Nanobody variants against a hydrogenase maturation protease

The target is a hydrogenase maturation protease from Pseudomonadota.

Target sequence: MLKLLIFGYGNPGRGDDALGPLLIERLAQLELAGVTCLVDMQLLIEHASDLTGFDQIIFVDADISCGEPFEFSAVHAEKDSSYTSHTLTPAALLFVYLQIYQHAAPPAFLLRIRGYHFELGDTLSARAGVNLEAAIKQIQQWHLQHV

Starting nanobody sequence: EVQLVESGGGVVQPGGSLRLSCAASGFTISRYQMYWYRQAAGIERELIASIDRDGDIEYVKSVKGRFTISRDNSENTMYLQMNSLRAEDTGLYYCAKVVFSRIDGGSGGPALKTYWGQGTLVTVSS

A model of the two together, with the target as the first chain:
């Protein structure tokens, strides 16, 4: 069975930044065979070990600037000089994986869900909710094509 | 067993101060995203402040500059210092722990789980 990791991240207390965590909440309820879901506030160096043992990885994030409803694309390891103490990009995390394990991570993709409001205490916007539903369908279609 | 116990609520005049405590047991408070919420009568719970695992702190606009979140890791306790209190700050104050999950295929369950305390009542009136 193809093993798929779906890793959604974001701060659920910051309005539309909850899109990643909310997508994971919804997917976990679907109980998709061969799918492991992981959620955290942000990507950290220690998450490199969580990528082992899968055939494919989908990272899921909210994005204020991407096209609506979402953008879905392949992502590759890149050395990222913009590291901060708070976040890594998916590409930077894949590079960390390569540095640690001395071989490439599984094929990875990034699902950026369009969001609009990101202040602490904001609730999910109605428009972001529509985009979330579209993103869920994209993941379900991806899973069906690769089962 | 995860438990959160809030204390320090009471009656205070406008302009006054209170310090709330959130005593945690069953887990190490500094390893989790922690929040303060409040609930006024007839309104849903409102997030007011957060402290993350790295100690980074954020406040909503309505309390920024008046409220200060902190934690004491040796006492496994989070605090909310509330200054310049206003009538609109009246409500039941909760601390909350958010837990992030790994969910393997075929086993349903929540990706996020929030643990709540029972709350402590703050009344701001003359």

All structures and outcomes here are computed predictions, and none is measured in an experiment.

The first design makes the changes Ile57Thr/Ser101Thr and is predicted to be about as good as the starting nanobody, which remains the reference. Binder position 57, in CDR2, has no lasting contact with either side chain. Position 101, in CDR3, only grazes target Cys37, Leu38 and Val39 as serine or threonine, so the extra methyl group apparently finds little to do. Binder Arg53 switches its salt bridge from target Asp40 to Glu46.

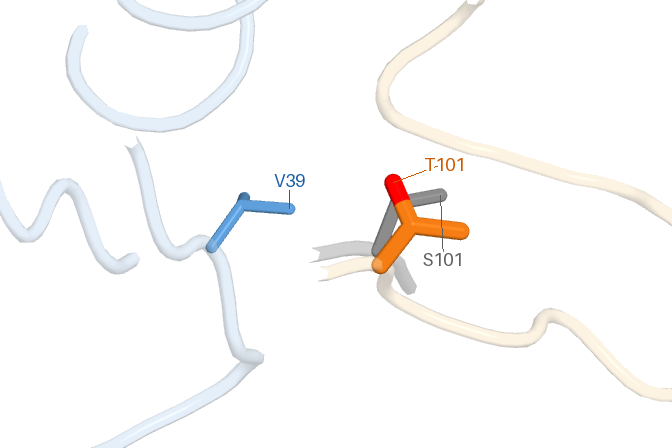
Ser101Thr is shown beside target Val39, with the old side chain gray, the new one orange and the target blue. Dashes in these pictures mark polar contacts in a single prediction; only those that persist from model to model count as bonds in the text.

With Arg102Leu/Ala111Gly, the modelled interaction gets weaker. In the reference, these CDR3 residues both touch the target: Arg102 rests on strand residue Thr36, while Ala111 lies against helical Ile24 and Glu25 and hydrogen bonds to Glu25 through its backbone. The variant has no reliable placement. Glycine may give up packing and loosen the loop, but the loss of arginine could matter as much.

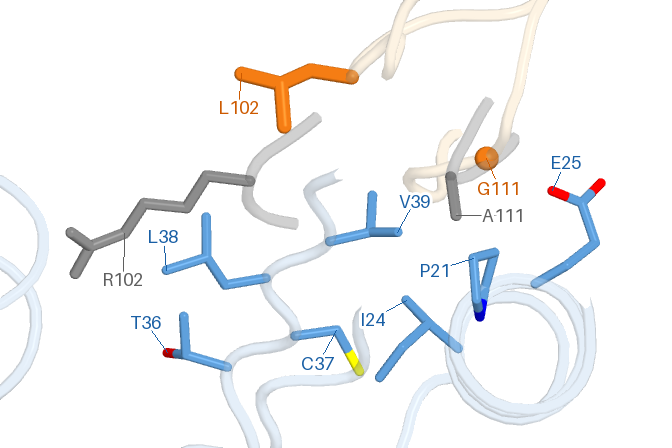
Arg102Leu/Ala111Gly is laid onto the reference pose near target Ile24, Glu25 and Thr36.

Arg53Ala/Arg102Thr/Ile103Val/Ala111Tyr comes out behind in the prediction. It removes the CDR2 arginine that pairs with target Asp40 and shortens two CDR3 side chains, Arg102 on target Thr36 and Ile103 on target Ala28. It also puts a large ring where alanine sits against the target helix. Any of these could hurt, and the uncertain pose singles out none.

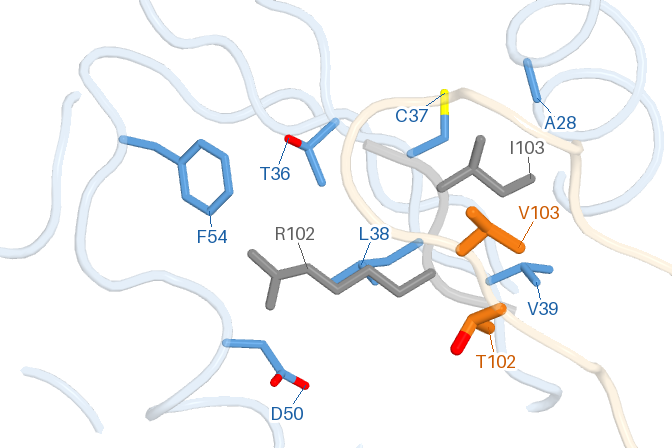
Arg102Thr and Ile103Val appear with target Ala28 and the strand from Thr36 to Val39.

Asp56Gly/Asp104Pro is predicted to be harmless but brings no gain, so the reference stays. Binder Asp56 loses its hydrogen bond and packing with target His86, and Asp104 its hydrogen bond to target Thr36. As the pose shifts, binder Arg102 and Ile103 lose contacts too. New ones seem to compensate: binder Asp54 takes over the bond to His86, while Ser50 and Val98 meet target Leu120 and Met41, respectively.

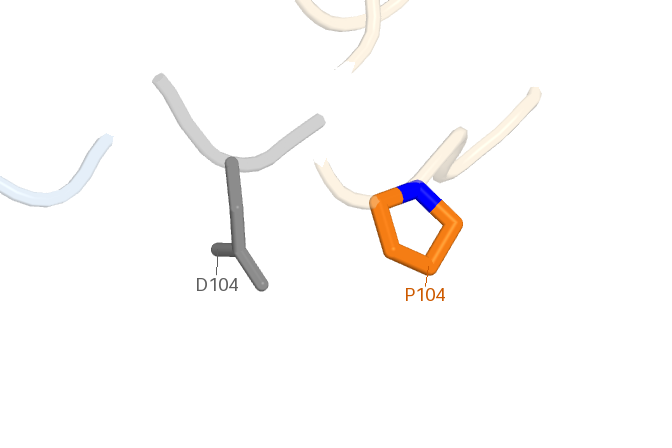
Asp104Pro is shown with the old binder laid onto the new pose and no target residue near enough to draw.

Predicted affinity is lower for Phe100Leu/Ser101Thr. In the reference, the ring of CDR3 Phe100 spreads across target Val39, Asp40 and Met41, a surface that leucine may cover less well. The variant cannot be placed with confidence. Because Ser101Thr is tolerated in the first design, the missing ring is the likelier cause.

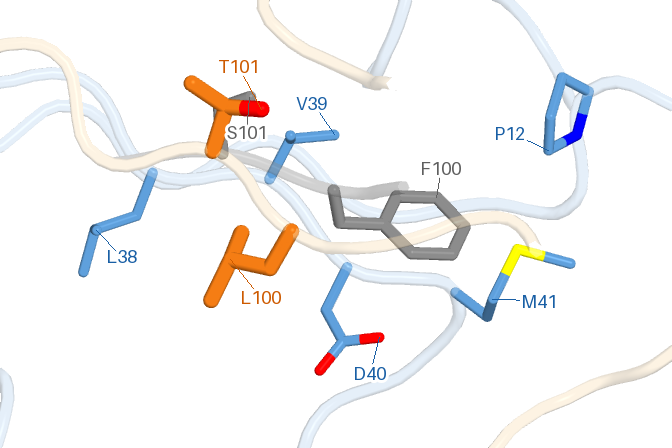
Phe100Leu/Ser101Thr is shown with target Pro12, Val39, Asp40 and Met41.

Arg53Thr/Phe100Val/Arg102Val/Asp104Tyr is expected to reduce affinity. The original side chains supply the salt bridge to target Asp40, the aromatic cover over Val39 to Met41, and both packing and a hydrogen bond at Thr36. No dependable complex emerges without them, and the loss cannot be assigned to one change.

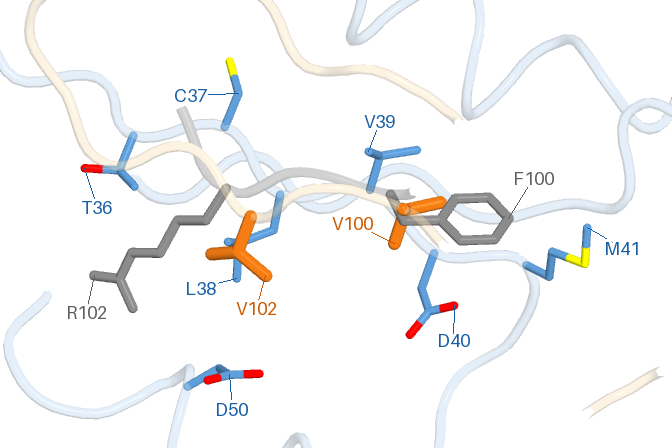
Phe100Val and Arg102Val are drawn along target Thr36 to Met41.

Ser101Gly/Gly105Met makes the modelled interaction much stronger and becomes the reference. Where serine only brushes the target strand, Gly101 forms a main-chain hydrogen bond with the backbone of target Val39. Met105 keeps its position's backbone bond with target Val35 and adds packing against Lys3, while binder Leu47 loses touch with target Gly13. CDR3 now pairs with the strand at Val35, Cys37 and Val39, much as a neighbouring strand in a sheet would. Glycine may allow a backbone shape or close approach that serine resists, although this design does not separate the two changes.

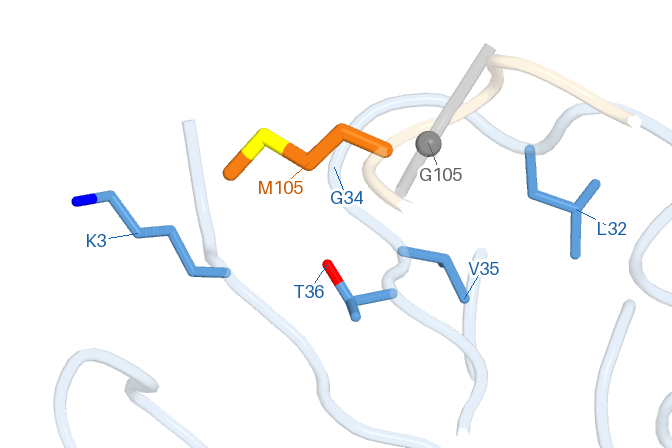
Gly105Met is shown near target Lys3, Val35 and Thr36.

Gly101Thr/Gly108Pro falls far behind this reference in the prediction. Binder Gly101 supplies the backbone bond to target Val39, whereas Gly108 only skims target Ala28 and Glu31. Branched threonine and cyclic proline both restrict the backbone, so either might keep CDR3 from lying along the strand. The variant has no trustworthy pose to confirm this.

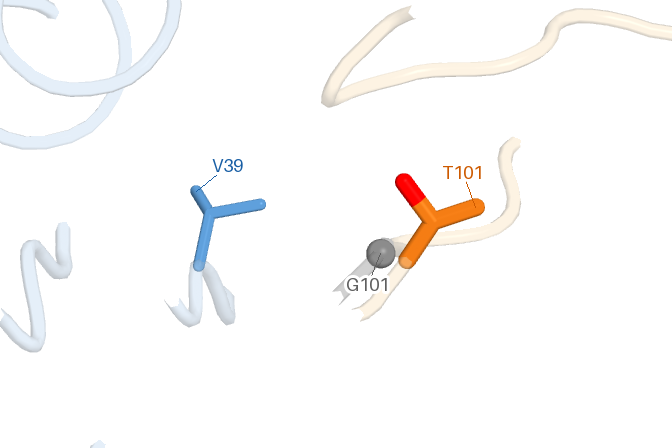
Gly101Thr appears beside target Val39.

For Glu58Val/Gly106Arg, predicted affinity is much lower. CDR2 Glu58 forms a salt bridge with target Arg14, which valine cannot make. CDR3 Gly106 bonds backbone to backbone with target Val35, where a long side chain may be hard to accommodate. Both explanations remain inferences, since the new complex is poorly defined.

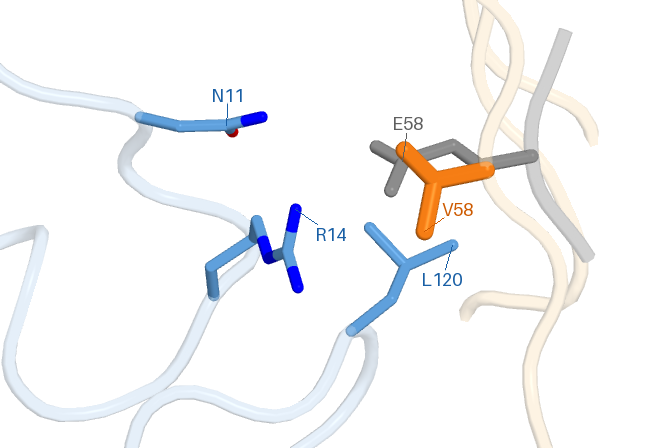
Glu58Val is shown with target Asn11, Arg14 and Leu120.

Tyr59Gly/Asp104Pro/Met105Gly/Ser107Gly is predicted to be helpful, and all four changes enter the reference. Binder positions 59, 104 and 107 make only glancing contact before and after. Position 105 gives up target Lys3 and the bond with Val35, and its backbone bonds to target Thr36 instead. Binder Gly106 gains a backbone bond with target Leu32. Proline and the glycines may together settle the loop into a better shape, and in this setting the methionine is dispensable.

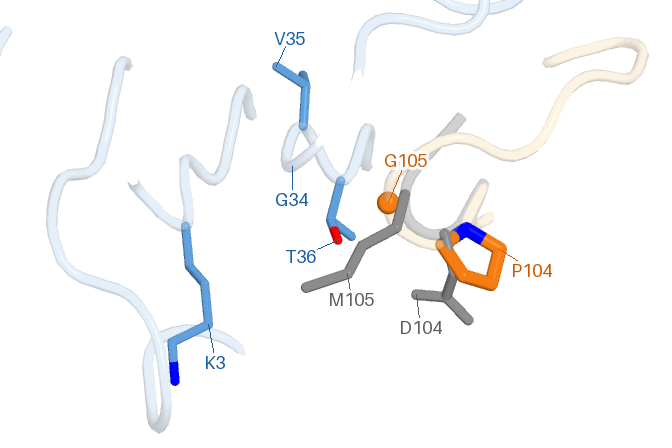
Met105Gly and Asp104Pro are drawn with target Lys3, Gly34, Val35 and Thr36.

The modelled interaction gets much weaker with Glu58Tyr/Leu112Met. In the reference, binder Glu58 pairs with target Arg14 and leans on Leu120, while CDR3 Leu112 touches target Val39. The variant finds no convincing pose. Tyrosine, like valine before it, removes the negative charge, though the more flexible methionine may also contribute.

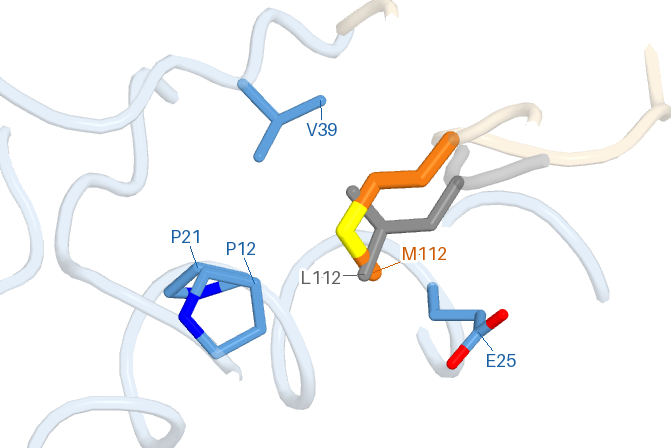
Leu112Met is shown among target Pro12, Pro21, Glu25 and Val39.

Arg102Tyr/Gly109Ser is expected to reduce affinity sharply. In the current reference, binder Arg102 lies along target Leu38 and forms a salt bridge with Asp50, using both its hydrocarbon stem and its charged tip. Tyrosine could offer packing but no positive charge. Binder Gly109 hardly reaches target Ala28, yet serine there could alter the loop. The variant's placement is too uncertain to decide between these causes.

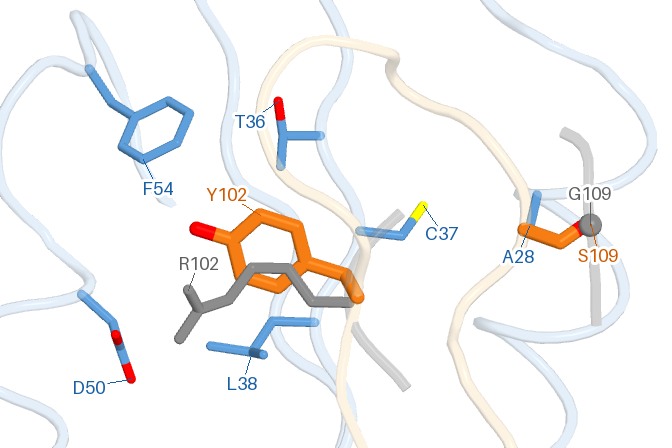
Arg102Tyr/Gly109Ser appears with target Ala28, Leu38 and Asp50.

Ser50Ala/Leu112Tyr is predicted to be harmful. CDR2 position 50 touches target Leu120 with either side chain. Tyr112 rests on target Pro12 where leucine rests on Val39, and binder Ala111 picks up contact with Val39. Binder Gly106 also loses its backbone bond with target Leu32, which suggests that the larger ring disturbs the seating of CDR3.

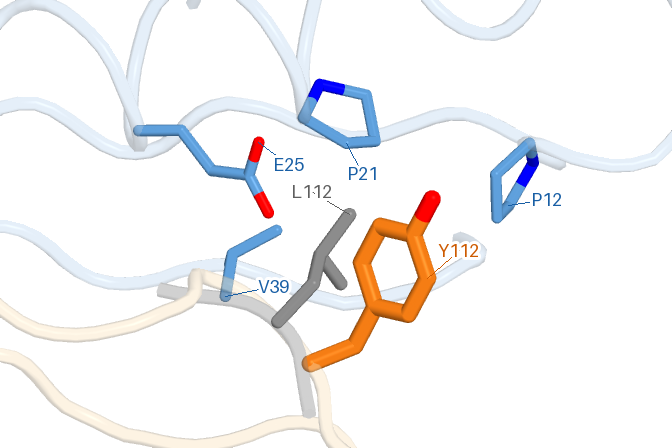
Leu112Tyr is drawn with target Pro12, Pro21, Glu25 and Val39.

Arg53Phe/Glu58Arg comes out far behind in the prediction. The two replaced CDR2 residues form salt bridges with target Asp40 and Arg14, respectively. Phenylalanine removes one charge, and arginine reverses the other, probably repelling Arg14. No reliable pose results, as in the other designs that replace Glu58, although each of them also carries a second change.

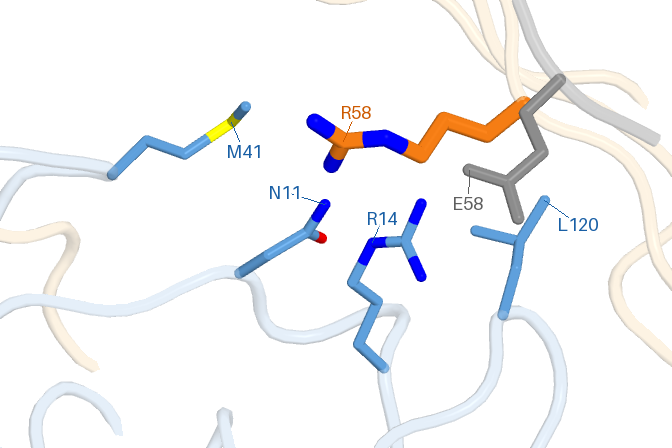
Glu58Arg is laid onto the reference pose near target Asn11, Arg14, Met41 and Leu120.

Predicted affinity drops steeply with Ile103Leu/Pro110Lys. Leu103 keeps the contact with target Ala28 and the backbone bond with Cys37, but loses isoleucine's packing against Cys37. Binder Pro110 has no steady contact, and lysine there merely grazes target Glu25. Between them, binder Gly105 and Gly106 lose their bonds to target Thr36 and Leu32. Altered branching at 103, or the loss of proline's rigidity, may therefore unsettle the intervening loop.

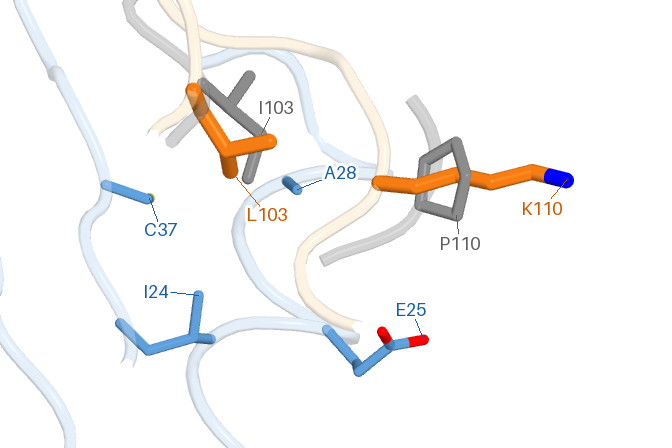
Ile103Leu/Pro110Lys is shown with target Ile24, Glu25, Ala28 and Cys37.

Gln33Leu/Gly107Ser is expected to enhance affinity and becomes the reference. CDR1 position 33 lies against target Met41 before and after, but leucine plausibly suits that nonpolar side chain better than a polar amide does. Position 107 stays at the fringe, near target Ala28 and Glu31. Binder Asp52 now also touches Met41, and binder Tyr35 gains a hydrogen bond to the backbone of target Gly13. These gains point toward Leu33, though its effect is not isolated.

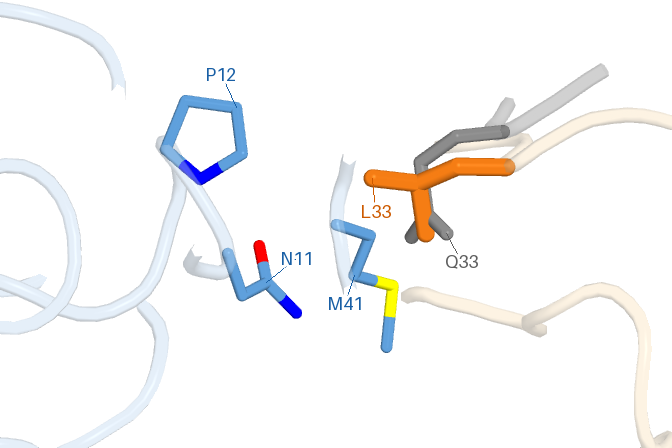
Gln33Leu appears beside target Asn11, Pro12 and Met41.

This design is the best of the series, with a confidently modelled interface and a predicted interaction far stronger than that of the starting nanobody. It differs from the start by Gln33Leu/Tyr59Gly/Ser101Gly/Asp104Pro, since positions 105 and 107 return to their original residues.

Final sequence: EVQLVESGGGVVQPGGSLRLSCAASGFTISRYLMYWYRQAAGIERELIASIDRDGDIEGVKSVKGRFTISRDNSENTMYLQMNSLRAEDTGLYYCAKVVFGRIPGGSGGPALKTYWGQGTLVTVSS

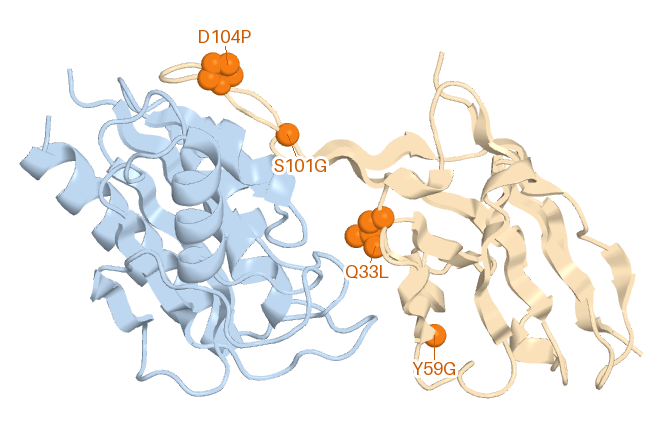
The whole final complex shows the target in pale blue and the binder in pale orange, with side chains that differ from the start as orange spheres.

The predictions favor a binder whose CDR3 backbone pairs with the target from Leu32 to Val39, through Gly101, Ile103, Gly105 and Gly106. Around that pairing they favor aromatic Phe100 over target Pro12 and Val39 to Met41, isoleucine at 103 against target Ala28 and Cys37, small Ala111 against the target helix, and leucine at 112. Nonpolar Leu33 appears to suit target Met41. Complementary charges complete the interface: binder Arg53 with target Asp40, Glu58 with Arg14, Arg102 with Asp50, and the unvaried Lys61 with Glu119.

Because the changes come in groups, the cautions are inferences. The predictions disfavor designs that remove or reverse the charges at binder positions 53, 58 and 102, shrink Phe100 or enlarge Ala111 or Leu112. Positions 56, 57, 59, 104 and 107 tolerate the substitutions tried. Light contact alone does not make a position safe to change, however, since designs that replace Gly108, Gly109 or Pro110 all fall far behind, possibly because these residues shape the loop that meets the target strand.